Designing a minibinder against ribonuclease P protein component 1

An isoleucine on a β strand, flanked by valines and ringed by charged side chains, marked the site on ribonuclease P protein component 1. The binder, a 93-residue miniprotein, faced it with its second and third helices.

Target sequence: MTLTAQNLVRHELTGMEVEVVISKDPNKIGIKGVVVEESKNLLTIKTSKNETKIPKKECVFRFKLGGQKIDINGEKLVGRPEDRIKR

Starting binder: HPNFSVEEVDRILAELLARFKQGFAEATTNAEKADEAARQLAEIASETRRFMAEEIESGEIKSRKQFERLVKKYVRALEKLHDDMVEELRAAQ

Predicted complex (target, then binder):
């Protein structure tokens, strides 16, 4: 399956490998790990050191699935999976 | 009166995007894929521009040195994205 923005919008993000590649807070650039929790506006990313909450709207994320990568503007991911699927 | 501006950010990003577009065109013979990569990175750069503009307009940047650090951080992040996307285009051939 090709990883796309449409697939990500319709998919629960928990369990996916993620990297913050651009952020309104430059200190968040480069944070990477696994999504362990998702709310309407936040991703909780477990890194090698800690868990951190990252605002979806303020970032461009790189998601990885099956050796594929996609960079997606986090504003497209705002909302809970069940609400995004209904859209 | 600071010696930096959002207009300078715009000029930096425009030059960078032109260079990135050329890099995509050199990475693949598939013009549609090169154009799509350029469009995607331009969208990301537009968000990056907005972030820098907000920082500058809020007054958070007080000096030329702080401005240069901000710009350098974002430009390096965009360059990394471009390099990764170029590698993906090359690997797909």
């Amino acid at each position: 399956m090709t990883l796309t923005a449409q697939n990500l919008v319709r998919h629960e993000l928990t369990g996916m490998e993620v990297e913050v590649v651009i952020s309104k807070d430059p200190n968040k650039i480069g944070i990477k790990g696994v999504v362990v929790e998702e709310s309407k506006n936040l991703l909780t990313i477990k890194t090698s050191k800690n868990e951190t909450k990252i605002p979806k709207k303020e970032c461009v994320f790189r998601f990885k699935l099956g050796g594929q990568k996609i960079d997606i503007n986090g504003e497209k991911l705002v909302g809970r999976p069940e609400d995004r699927i209904k859209r | 009166h600071p010696n930096f501006s959002v207009e300078e950010v715009d000029r930096i990003l425009a030059e960078l995007l032109a260079r990135f577009k050329q890099g995509f065109a050199e990475a693949t013979t598939n013009a549609e894929k090169a154009d799509e990569a350029a469009r995607q990175l331009a969208e990301i750069a537009s968000e990056t521009r907005r972030f820098m503009a907000e920082e500058i307009e809020s007054g958070e940047i007080k000096s030329r040195k702080q401005f240069e650090r901000l710009v350098k951080k974002y430009v390096r992040a965009l360059e990394k994205l471009h390099d990764d996307m170029v590698e993906e285009l090359r690997a797909a051939q």

Every structure and outcome here came from computation, and none from a laboratory measurement. Each round made substitutions in the working design, the best binder so far, and was judged against it.

Round 1 paired Q40L in helix 2 with K80F in helix 3. Q40 had no steady target contact, and K80 grazed target E19. The pair was predicted to be very harmful. No reliable bound arrangement emerged, and the sparse original contacts did not explain why.

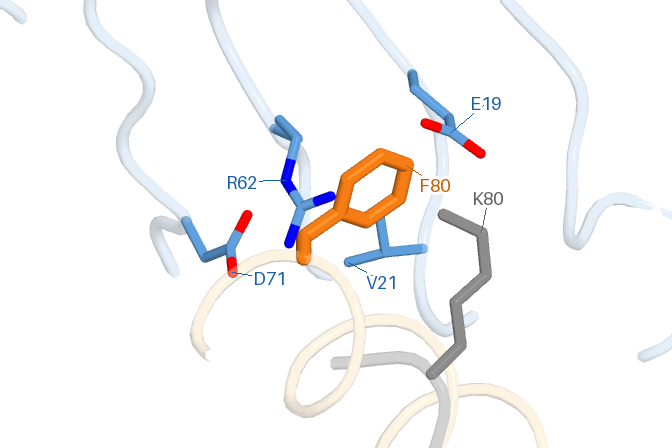
K80F overlaid on the earlier pose, with the old side chain gray, the new one orange, and target E19, V21, R62 and D71 blue. Each close-up shows one of several predicted models, with close polar atoms joined by dashes; the description keeps to bonds found in a majority of the models.

Round 2 made Y74M and D84E in helix 3. Y74 hydrogen-bonded to the backbone of target S23 and K24 and lay against P26 and I29, while D84 formed a salt bridge with target R62. Binding became far less likely, by the model, which could not place the binder confidently. Methionine lacks tyrosine's ring and hydroxyl, a plausible cause, though the longer acid may have contributed.

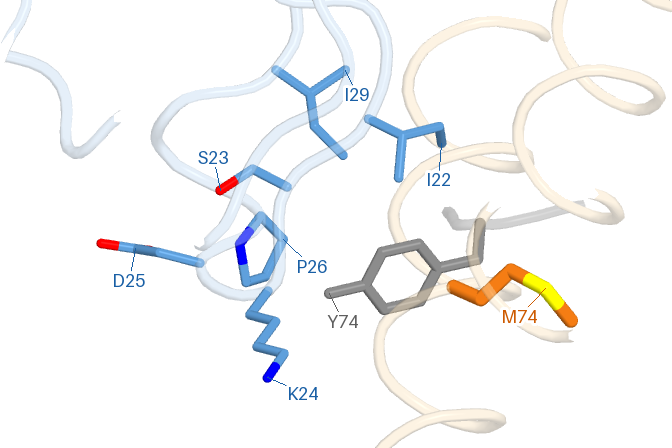
Y74M beside target S23, K24, P26 and I29.

Round 3 tried E47I alone, replacing a helix 2 glutamate that sat near the like charge of target E75. It was predicted to be severely damaging. The pose became uncertain, so removing an apparent repulsion was evidently not enough in this sequence.

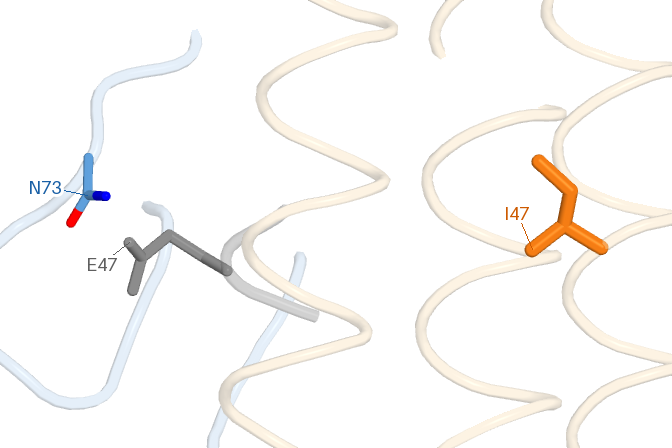
E47I near target N73, overlaid on the earlier pose.

Round 4 combined L81D and E88D in helix 3. L81 rested on target V21 and I22, and E88 paired with target K69. The model judged this very harmful and gave no dependable complex. A carboxylate against hydrophobic side chains sheds water without compensation, which may explain the loss.

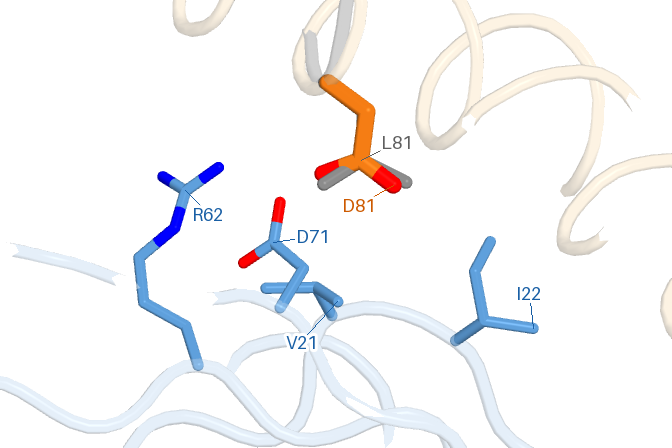
L81D near target V21 and I22, overlaid on the earlier pose.

In round 5, L78D replaced a helix 3 leucine that touched target I22. The variant was predicted to be much less likely to bind. It had no convincing pose, probably because a charge had entered a hydrophobic patch.

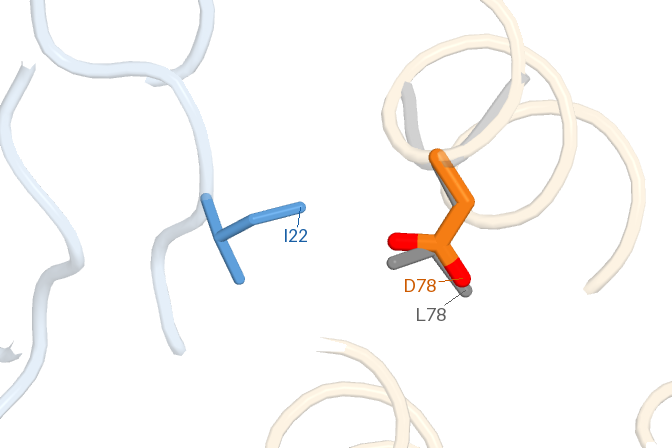
L78D beside target I22.

Round 6 made E47M and E88R, changing the acids near target E75 and K69, respectively. Heavy damage was predicted, and the binder's placement was unresolved. Arginine could have repelled target K69, but its effect was not isolated.

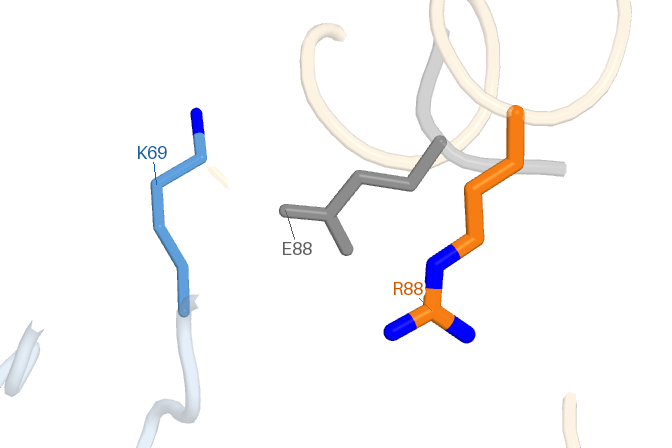
E88R near target K69, overlaid on the earlier pose.

Round 7 changed the same two acids with E47I and E88S. This too was predicted to be very harmful, leaving no trustworthy pose. Serine cannot form a salt bridge, although E47I alone had already sufficed for a large loss.

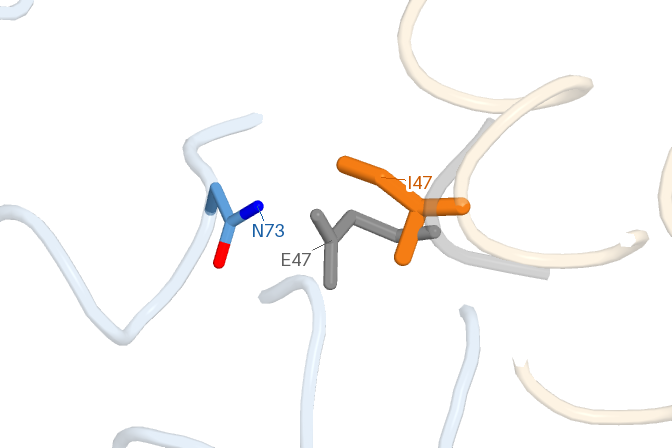
E47I near target N73, overlaid on the earlier pose.

Round 8 introduced K73W and A77Y in helix 3, where K73 touched target P26 and A77 touched target I29. By the model, binding was far less likely. No clear complex formed, perhaps because two large rings crowded a close-fitting surface.

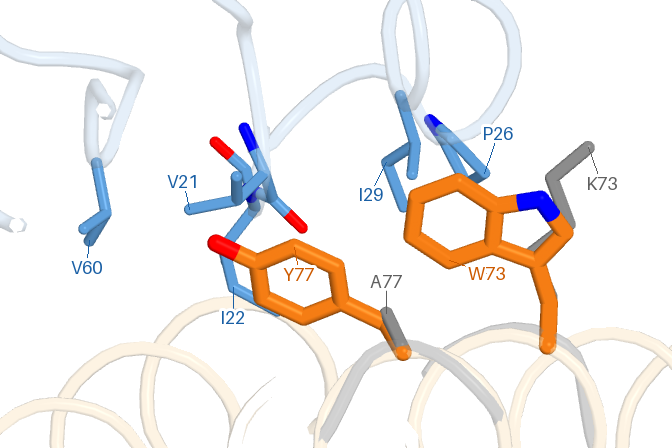
K73W and A77Y near target P26 and I29, overlaid on the earlier pose.

Round 9, still on the starting sequence, combined E55K and E88D. E55 in helix 2 had no lasting target contact, whereas E88 bridged to target K69. The pair was predicted to be highly advantageous and became the working design. K55 hydrogen-bonded to the backbone of target K24, and D88 kept the salt bridge. The added bond plausibly helped, though neither substitution was tested alone.

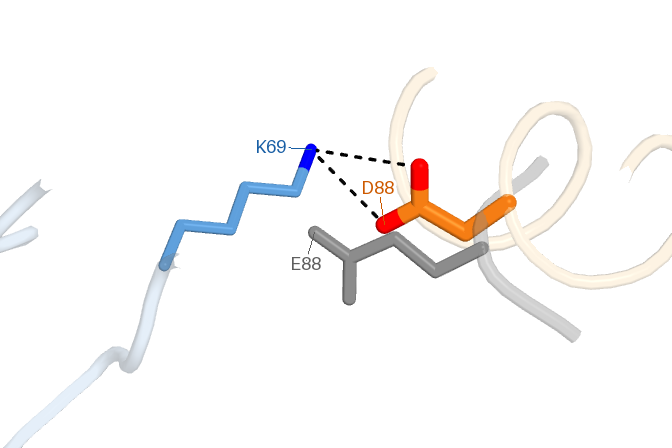
E88D beside target K69.

Round 10 made Q22E in helix 1, clear of the target, and T48A in helix 2, where threonine brushed target I22. Predicted to be helpful, both were carried forward. A48 settled against target I22, while binder E22 made no steady contact. Binder E54 lost a salt bridge to target K24, and binder K80 no longer sat near the like charge of target R62. The smaller side chain may have allowed a closer fit, but the gain belonged to the pair.

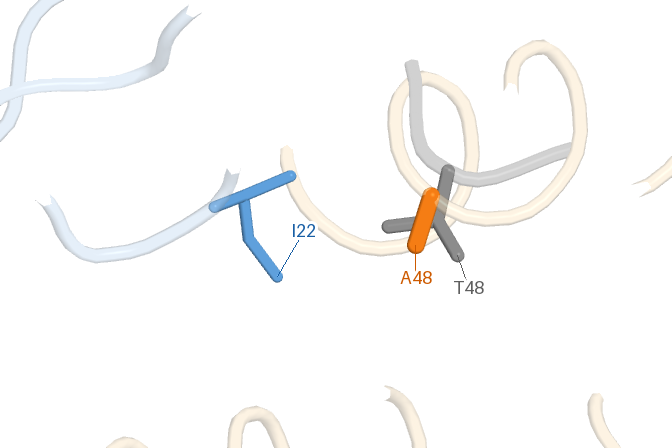
T48A beside target I22.

Round 11 tested F51K with K73W. F51 in helix 2 covered target I22, S23, K24 and E58, and K73 met target P26. The result was predicted to be severely damaging, with no reliable placement. Losing the broad aromatic contact was a likely cause, though tryptophan could have shared the blame.

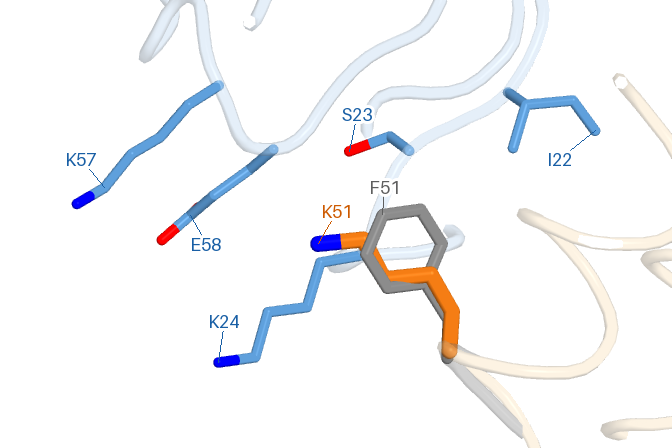
F51K near target I22, S23, K24 and E58, overlaid on the earlier pose.

In round 12, D84Q replaced the acid paired with target R62. It was predicted to be harmless but offered no gain and was not kept. Q84 hydrogen-bonded to the same arginine, and binder D88 gained a salt bridge to it, which probably compensated.

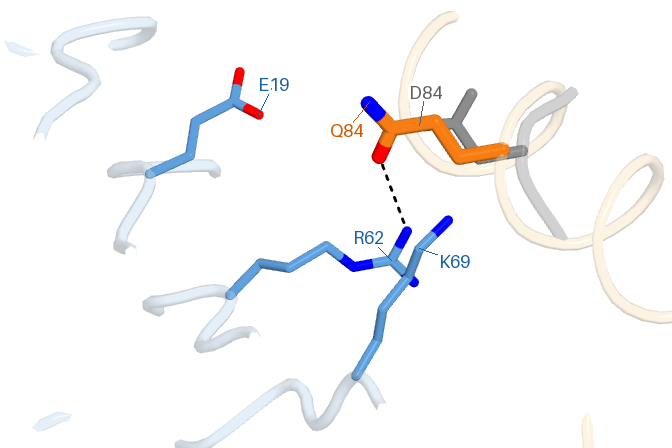
D84Q among target E19, R62 and K69.

Round 13 joined E47K to F51Y. E47 by now leaned on target V60, and F51 spanned target I22 to K24 and E58. The pair was predicted to be tolerated, and the working design stayed unchanged. K47 formed a salt bridge with target E75 and hydrogen bonds with target N73 and the K57 backbone. Y51 kept the ring's contacts and bonded to the backbone of target E58. Binder A48 lost its contact with target I22, possibly offsetting these additions.

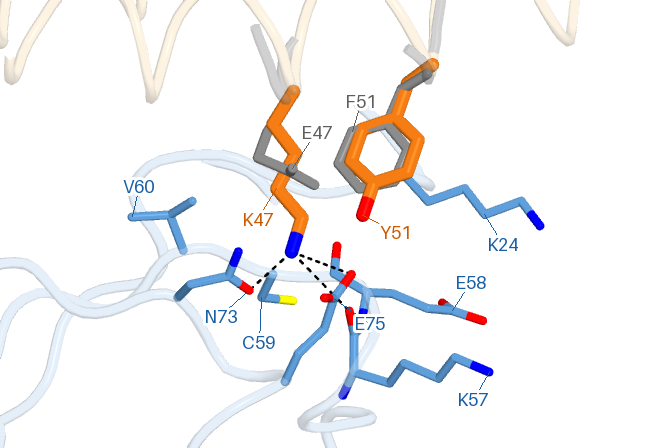
E47K and F51Y beside target K57, E58, N73 and E75.

Round 14 made F51S and L81R, replacing the ring over target I22 and the leucine on target V21. The model found binding much less likely. S51 only skimmed target S23 and K24. R81 still touched target V21 and paired with D71, but approached the positive R62. Lost hydrophobic packing and charge repulsion may both have mattered.

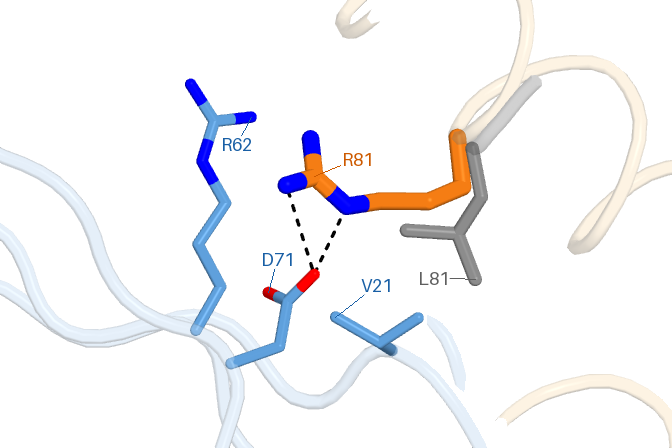
L81R among target V21, R62 and D71.

Round 15 tried E47G, removing the side chain that rested on target V60. This was predicted to be very harmful. G47 scarcely reached target N73, and binder A48, Y74 and A77 lost hydrophobic contacts. Glycine offers little packing surface and destabilizes helices, so it may have loosened the wider interface.

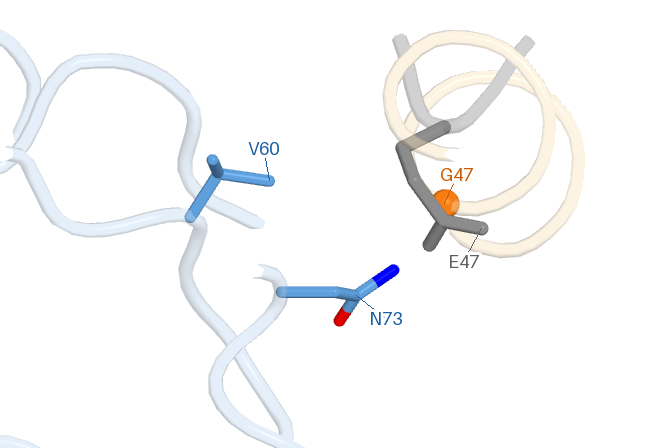
E47G beside target V60 and N73.

Round 16 returned to E47I, again replacing the glutamate on target V60. This time it was predicted to be advantageous, and it entered the working design. I47 lay against target V60 and N73, and binder R50 gained a salt bridge with target E75. The contrast with round 3 suggested that isoleucine paid off only once the intervening substitutions had seated the helix.

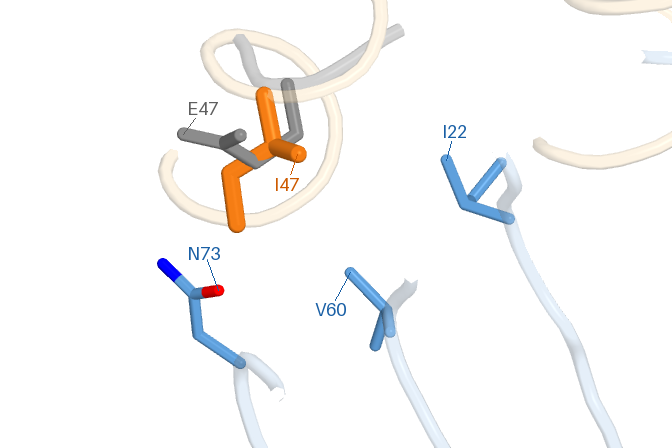
E47I beside target I22, V60 and N73.

Round 17 combined I44L in helix 2 with E79N in helix 3. I44 touched target V60, while E79 had no steady target partner. The combination was predicted to be highly damaging. The binder shifted, neither new residue held a contact, and binder A48 and Y74 came off target I22. Isoleucine's particular branching may have mattered, although E79N could not be excluded.

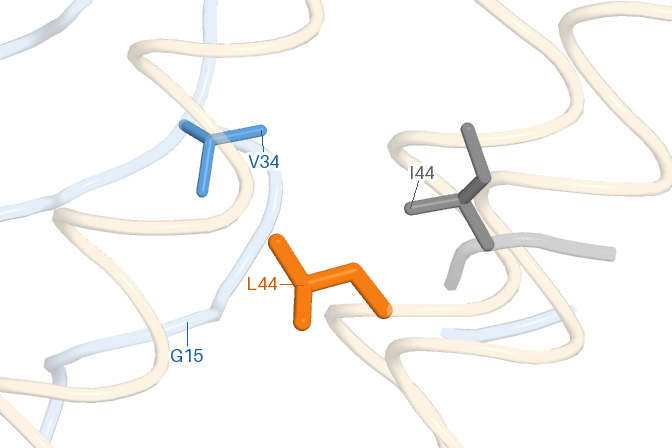
I44L near target G15 and V34, with the old binder overlaid on the new pose.

Round 18 made A48Y and K80H. A48 sat against target I22, and K80 now formed a salt bridge with target E19. By the model, this variant was far less likely to bind. Neither replacement engaged the target steadily. Tyrosine was perhaps too bulky, and histidine too short and too weakly charged.

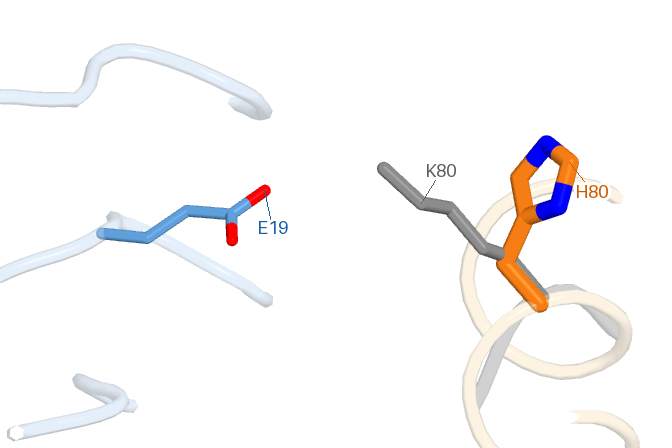
K80H beside target E19.

Round 19 paired I47F with K55Y. I47 contacted target V60 and N73, while K55 bonded to the backbone of target K24 and touched P26. Great harm was predicted, and no dependable pose remained. The rings may have fitted poorly where slimmer side chains had served.

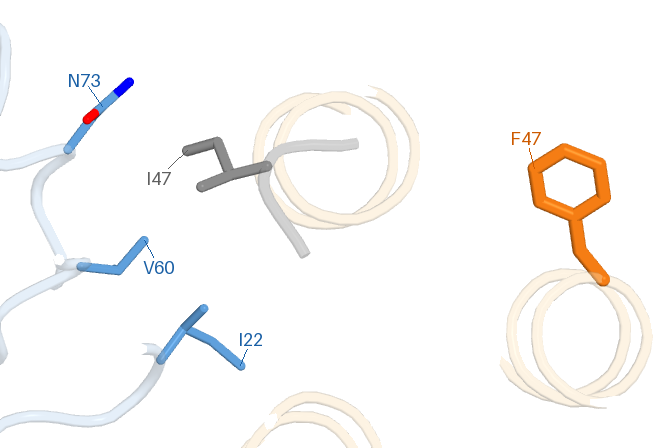
I47F near target I22, V60 and N73, overlaid on the earlier pose.

The best design overall came from round 16 and carried Q22E, E47I, T48A, E55K and E88D. Its interface was confidently modelled, and it was predicted to be far more likely to bind than the start.

Final binder: HPNFSVEEVDRILAELLARFKEGFAEATTNAEKADEAARQLAEIASIARRFMAEKIESGEIKSRKQFERLVKKYVRALEKLHDDMVEDLRAAQ

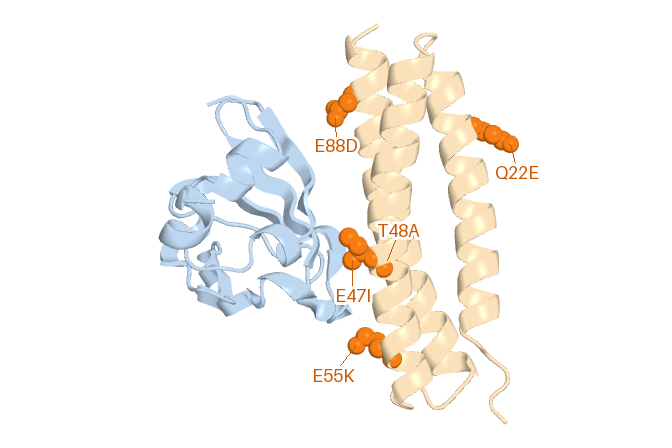
The final complex, with the target pale blue, the binder pale orange, and side chains that differ from the start as orange spheres.

The predictions favored a close-fitting hydrophobic face over target V21, I22, I29 and V60. On binder helix 2, that meant isoleucine at 44, a small residue at 48, an aromatic ring at 51 and, once the other retained substitutions were present, isoleucine at 47. On helix 3, it meant tyrosine at 74 to reach the target backbone, alanine at 77, and leucines at 78 and 81.

Around that face, the predictions favored complementary polar groups: binder K55 at the backbone of target K24, binder R50 and K80 opposite target E75 and E19, an acid or amide at 84 for target R62, and an acid at 88 for target K69. They disfavored aspartate at 78, glycine at 47, and variants that put charge at 51 or 81 or large rings at 48 or 77, though those last lessons rested on paired substitutions.